# Mutating a minibinder against a glycerol dehydratase reactivation factor

The target was the small subunit of glycerol dehydratase reactivation factor from Fusobacteriaceae.

Target sequence: MDNRPNITLFCSDNIDREYINEILWGIEEEEIPYLLKIVPSKEVVKENYVSGTLEIGIGVLENGDALLTTRKYDKEYIQKANIFVEKNKLRDLGSNGARLVKGLPLR

Starting binder: DPGGVSVEVRQLSRNRAVVIVRDRNGNEIDRLGPPFDPEDPDIVDEIVDFLAEALTKPLSEEELEEALRQIREKLERLREEMLEELQ

Predicted starting complex, target first:
């Protein structure tokens, strides 16, 4: 049996966690566990938040861009929302991350 | 120092919880959540085993061991409290 499906988020340590709460709540609403890691900005790279058996991940960059991607996606991201100026898109970005983990249609 | 990392465990609902790991300055460095089913007898072991692999990179071996000790202790206490609420 594989480990439980989950989604990993790497968030740059200059970001106040309060700004990503909507992302986390979107994931929680889809009933997928998450692991949030708060790291130096240079460590928020795709190779870190999509690794091993984790095909889907979210990176929150130093500039506030939250990037949802998959390990094998050939572009930088599937979906992006800036946590400061696009607050109304953050819930959907988190929910879509969880939906990708479950194989469900994106919203 | 005697503090090192600290762990907070918070119940969100009857089957959901969050684990928060902070450094010696009180800054949150890791957060895991939910689900947390208190009726699953393996839930604490599963979470501790997952975090043992997931937390290693940002923490020293000594900090990791202390964080895992606190996580296990506090999750076991929370699980017991949640089971009492179900009774």

All structures and binding effects here were computed, and none was tested experimentally.

## The pairing strand and its neighbors

The first mutant, R16F, replaced binder Arg16, a second-strand residue salt-bridged to target Glu28. It was predicted to bind less strongly than the starting design. No reliable pose emerged, so blaming the lost charge is only a guess.

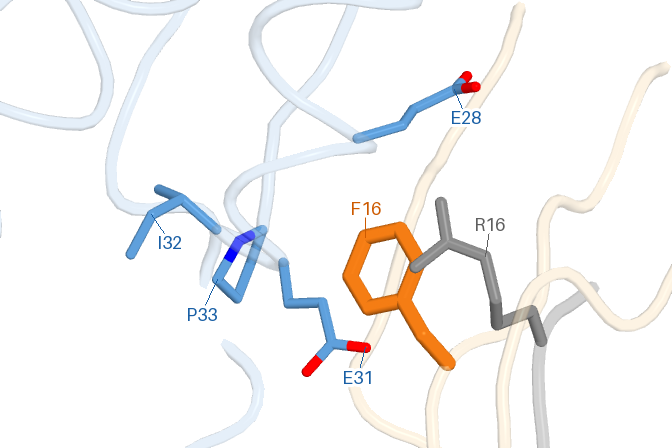
R16F beside target Glu28, Glu31, Ile32 and Pro33, with the old side chain gray, the new one orange and target residues blue. These views use one predicted model apiece and draw its polar contacts as dashes; the text goes by what most predictions agree on, which may be fewer bonds.

Gly33, in the binder's third strand, made a backbone hydrogen bond with target Tyr34. G33R strongly disfavored predicted binding. The mutant could not be placed reliably; perhaps a long side chain did not fit where the strands paired.

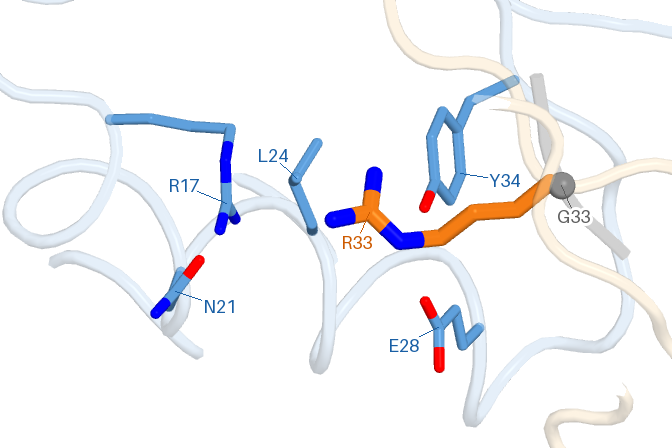
G33R laid onto the earlier pose, with target Leu24, Glu28 and Tyr34.

R16K+R31F+E46N changed binder Arg16, Arg31 and the first helix's Glu46, which grazed target Arg4. Arg31 paired with the backbone of target Leu36 and lay against Arg17, Tyr34 and Leu36. The starting design remained the better predicted binder. Without a trustworthy pose, I could not separate the three effects.

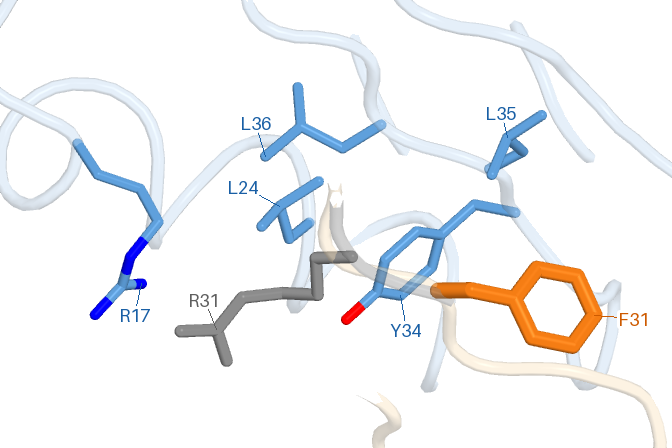
R31F laid onto the earlier pose, with target Arg17, Tyr34 and Leu36.

P34S removed a third-strand proline that rested against target Glu28 and Tyr34. It was predicted to be highly favorable for binding and was carried forward. Ser34 hydrogen-bonded to target Arg4, although binder Arg16 lost its salt bridge and binder Leu32 left target Leu35. Proline restricts the backbone and lacks an amide hydrogen, so removing it may have let the strand settle better.

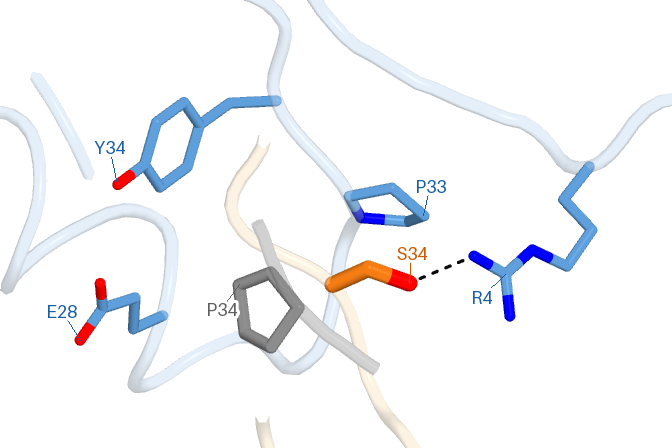
P34S with target Arg4, Glu28, Pro33 and Tyr34.

## Around target Leu35 and the binder's helix

A54E altered a first-helix residue whose backbone hydrogen-bonded to target Lys37. The mutant was predicted to bind less strongly than the best design so far. Glu54 kept that bond and reached target Leu35, but binder Ser34 lost target Arg4, and binder Arg16 lost target Glu28. Possibly the new acid sat too close to binder Asp30, which already engaged Lys37.

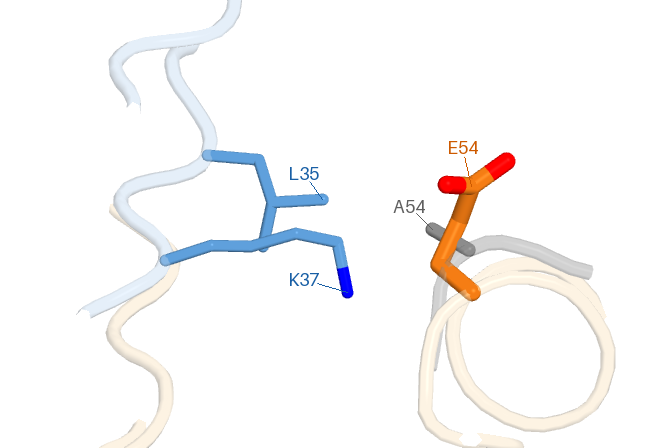
A54E with target Leu35 and Lys37.

D30L replaced that third-strand aspartate, the salt-bridge partner of target Lys37. It favored predicted binding and was kept alongside P34S. Leu30 packed against target Leu35, while binder Glu46 gained a hydrogen bond to target Asn3 and binder Phe50 met target Pro5. A few other packing contacts were lost, but covering a hydrophobic side chain was apparently worth more than the ion pair.

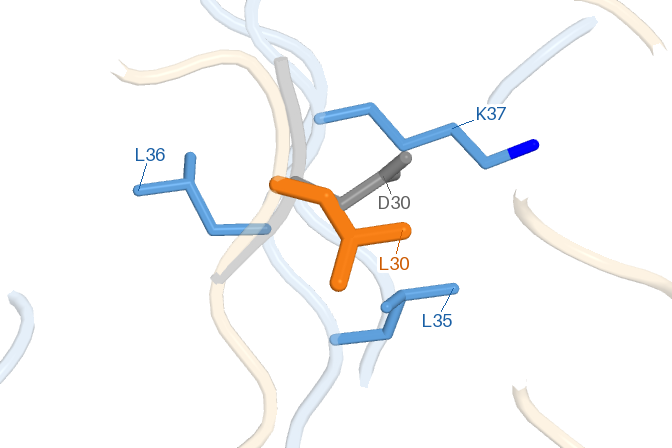
D30L with target Leu35, Leu36 and Lys37.

E46R reversed the charge of the helix residue now bonded to target Asn3. It roughly matched the best design so far in predicted binding and was not kept. Arg46 only brushed target Asp2 and Asn3, suggesting that the hydrogen bond mattered little.

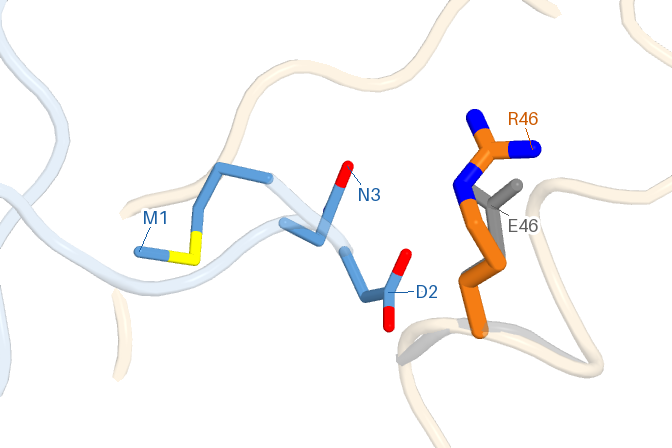
E46R with target Met1, Asp2 and Asn3.

## Facing target Glu28, Pro33 and Tyr34

R31G+G33I+P35N changed three third-strand residues: Arg31 lay against target Tyr34 and Leu36, Gly33 paired with Tyr34, and Pro35 touched target Pro33. The combination was predicted to be very unfavorable. Both backbone bonds survived, and Ile33 contacted target Glu28 and Tyr34, but Arg31's packing vanished and Asn35 made only glancing contact. Binder Lys57 also lost its salt bridge to target Glu43. Lost packing at 31 and bulk at 33 were both plausible causes.

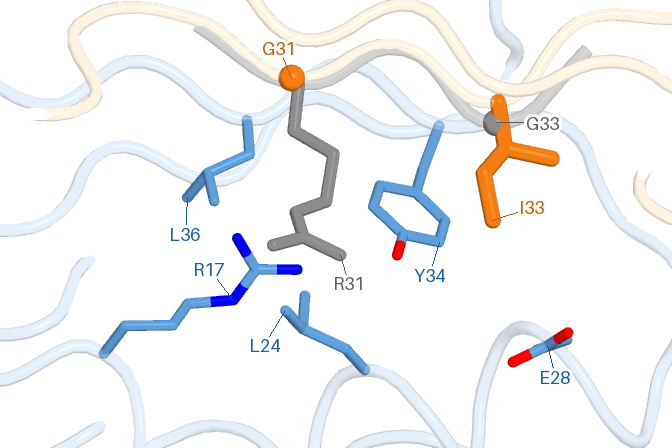
R31G+G33I with target Arg17, Glu28, Tyr34 and Leu36.

G33Y put an aromatic ring on the binder residue paired with target Tyr34. This mutant was expected to bind far less strongly than the best design so far. Like G33R, it gave no dependable pose, again suggesting limited room.

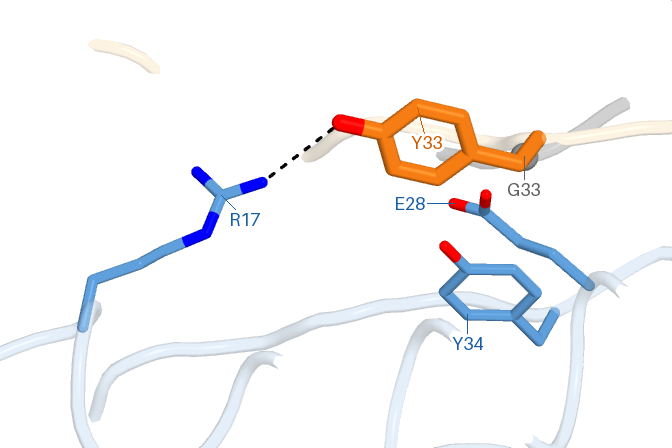
G33Y with target Arg17, Glu28 and Tyr34.

L12G removed a first-strand side chain that leaned on target Glu28. Its influence on predicted binding was about neutral, and Leu12 stayed. Gly12 had no stable contact, and the binder shifted, bringing its Arg16 against target Glu28 and the backbone of target Ile32. Those gains may have offset the contacts lost in the move.

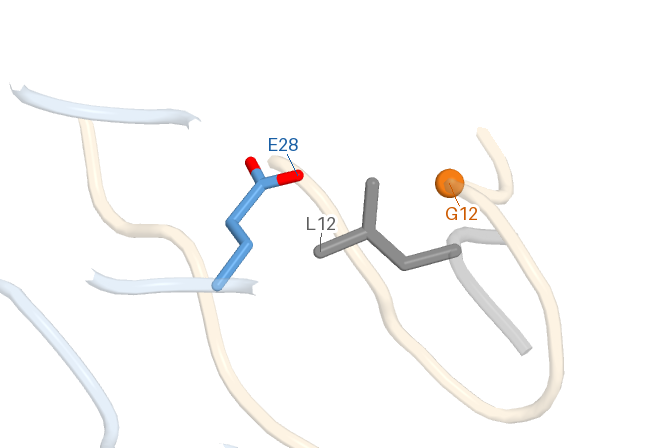
L12G with target Glu28.

P35A replaced the binder proline resting on target Pro33. The prediction put it level with the best design so far, and it was not adopted. Ala35 scarcely reached target Asn3 and Pro33, so the proline's packing seemed dispensable.

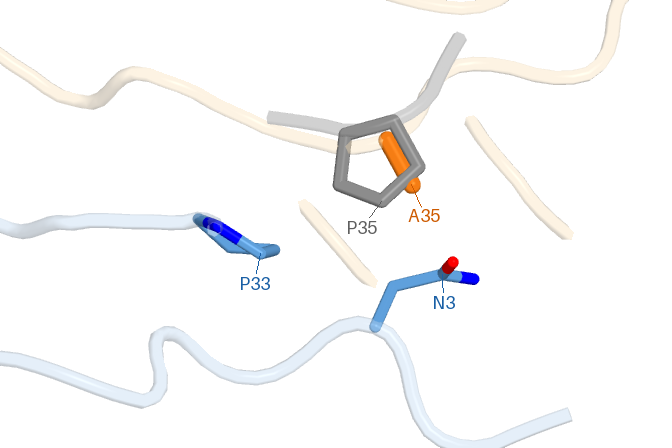
P35A with target Asn3 and Pro33.

G33A+P35N+A54E revisited the binder positions touching target Tyr34, Pro33 and Lys37, respectively. It was favorable for predicted binding, and all three mutations were carried forward. Ala33 kept the backbone bond and added packing against Tyr34, Asn35 made little contact, and binder Arg16 regained its salt bridge. Glu54 lay against target Leu35 and now salt-bridged Lys37. With binder Asp30 gone, Glu54 may have inherited its partner, which would explain the contrast with A54E earlier, though no mutation was isolated here.

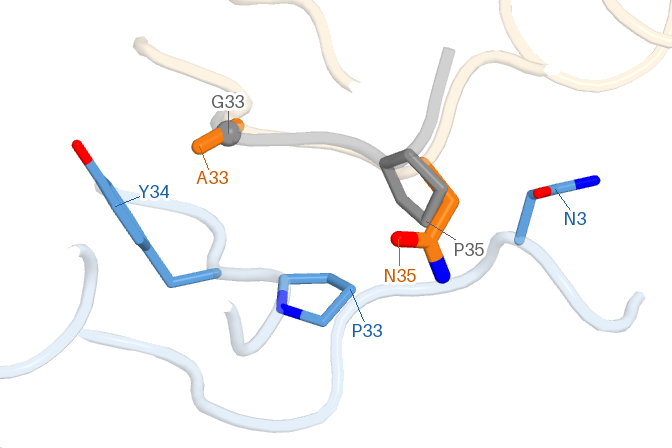
G33A+P35N with target Asn3, Pro33 and Tyr34.

S34N changed a binder serine that by now only grazed target Asn3 and Pro33. The mutant was predicted to bind about as strongly as the best design so far, and Ser34 stayed. Asn34 hydrogen-bonded to the backbone of Asn3, and binder Glu53 bridged to target Arg4, while binder Arg16's bridge opened. The tie suggested that P34S had helped more by removing proline than by making a particular bond.

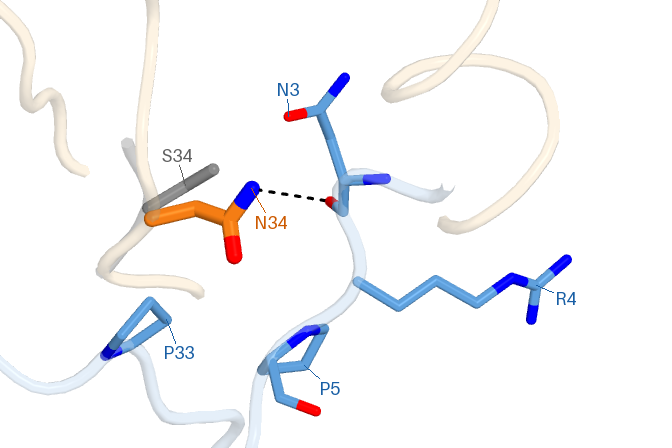
S34N with target Asn3, Arg4, Pro5 and Pro33.

## The hydrophobic patch and its charged rim

A33L+I43K+E54K changed binder Ala33, opposite target Tyr34; helix residue Ile43, against target Asn3; and Glu54, bridged to target Lys37. Together they disfavored predicted binding. Leu33 reached target Glu28 and Tyr34, and Lys43 still touched Asn3, but the salt bridges from binder positions 16 and 54 disappeared. Bulk at 33 or a positive charge beside Lys37 could have been responsible.

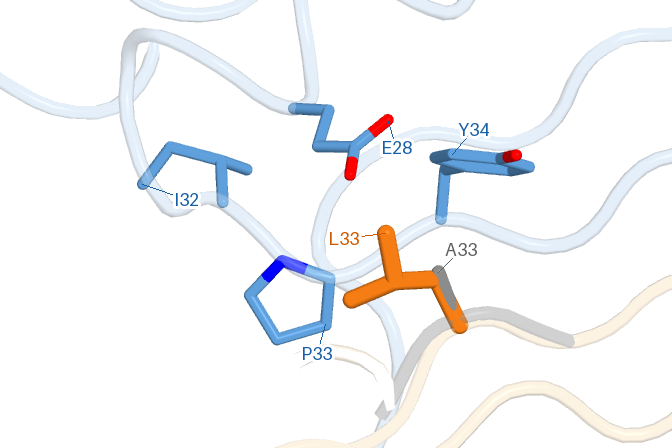
A33L with target Glu28, Ile32, Pro33 and Tyr34.

In L30R+R31V+F50E, the outgoing Leu30 covered target Leu35, Arg31 lay against target Tyr34 and Leu36, and helix residue Phe50 contacted target Arg4, Pro5 and Leu35. The best design so far remained by far the better predicted binder. No convincing pose was found. Putting charges in place of two hydrophobic residues around Leu35 was a likely cause, although R31V may have contributed.

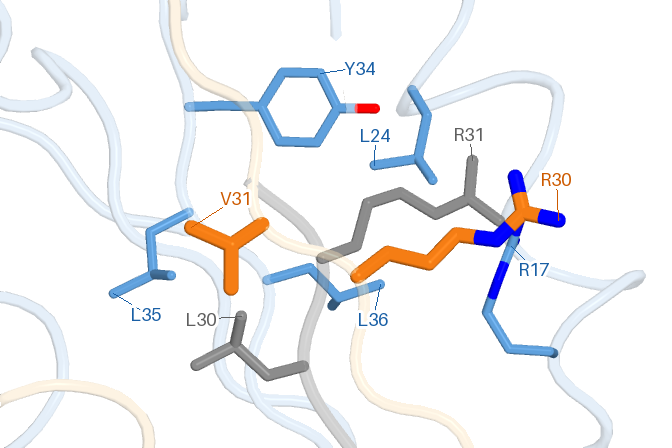
L30R+R31V laid onto the earlier pose, with target Tyr34, Leu35 and Leu36.

A33G removed the binder methyl group touching target Tyr34. It was about neutral for predicted binding, and Ala33 stayed. Gly33 retained the backbone bond, while binder Arg16 traded its salt bridge for a hydrogen bond to the backbone of target Glu31. The earlier triple's gain therefore probably came from A54E, P35N or both.

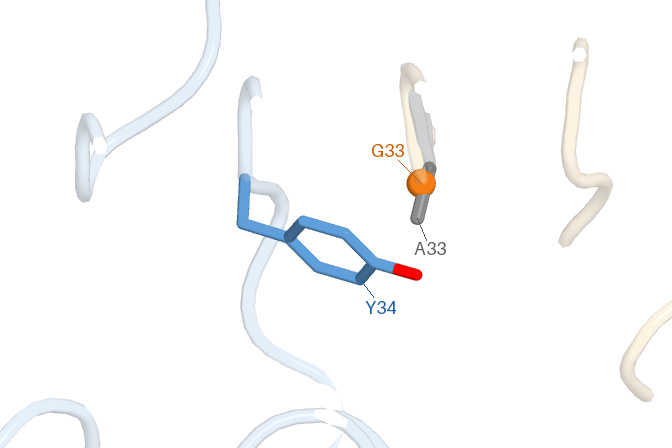
A33G with target Tyr34.

K57E reversed the charge of a binder loop residue salt-bridged to target Glu43. The mutant was modeled as binding about as strongly as the best design so far and was not kept. Glu57 found no lasting partner, and binder Arg16's bridge also went. Such ion pairs may add little because water competes for both charges.

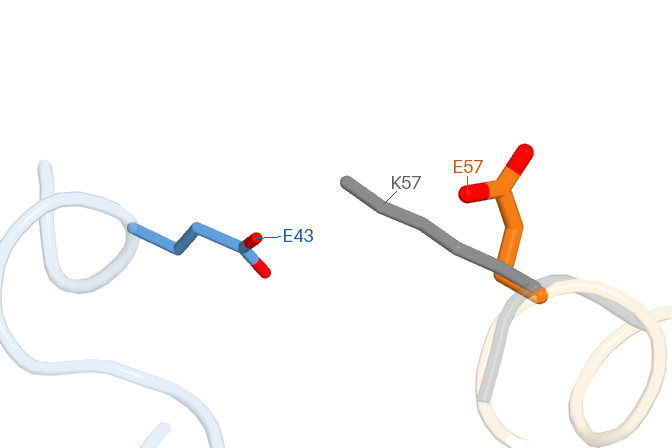
K57E with target Glu43.

L30K replaced the binder leucine covering target Leu35. It strongly disfavored predicted binding. Lys30 lay against target Lys37 instead, the salt bridges from binder Arg16 and Lys57 were lost, and binder Phe50 left target Arg4. Losing hydrophobic cover while bringing two positive charges together was the likely problem.

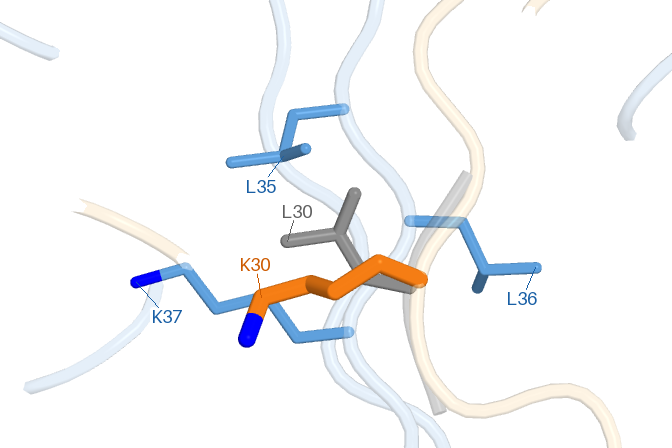
L30K with target Leu35, Leu36 and Lys37.

## The whole interface

The best design overall carried D30L+G33A+P34S+P35N+A54E. It was predicted to bind far better than the starting design, with a confidently modeled interface.

Final binder: DPGGVSVEVRQLSRNRAVVIVRDRNGNEILRLASNFDPEDPDIVDEIVDFLAEELTKPLSEEELEEALRQIREKLERLREEMLEELQ

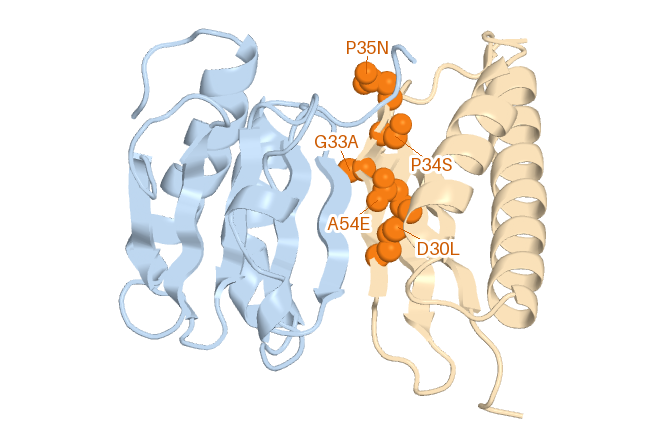
The final complex, with the target pale blue, the binder pale orange and side chains that differ from the start as orange spheres.

The predictions favored a binder strand whose positions 29, 31 and 33 paired with the backbones of target Ile38, Leu36 and Tyr34. Beside it, they favored hydrophobic cover for target Leu35, supplied by binder Leu30, Leu32 and Phe50, with the clearest evidence for Leu30. Binder position 33 did best with glycine or alanine, and position 34 with serine or asparagine. Glutamate at 54 appeared to suit target Lys37 once binder Asp30 was gone. Binder Arg31 seemed worth keeping despite nearby target Arg17, though it was only ever changed in combinations.

The predictions argued against bulk at binder position 33, proline at 34 and charge at 30, especially positive charge. Phenylalanine at 16 also fared worse, even though Arg16's salt bridge often came and went without cost. Binder positions 12, 35, 46 and 57 tolerated the single mutations tried.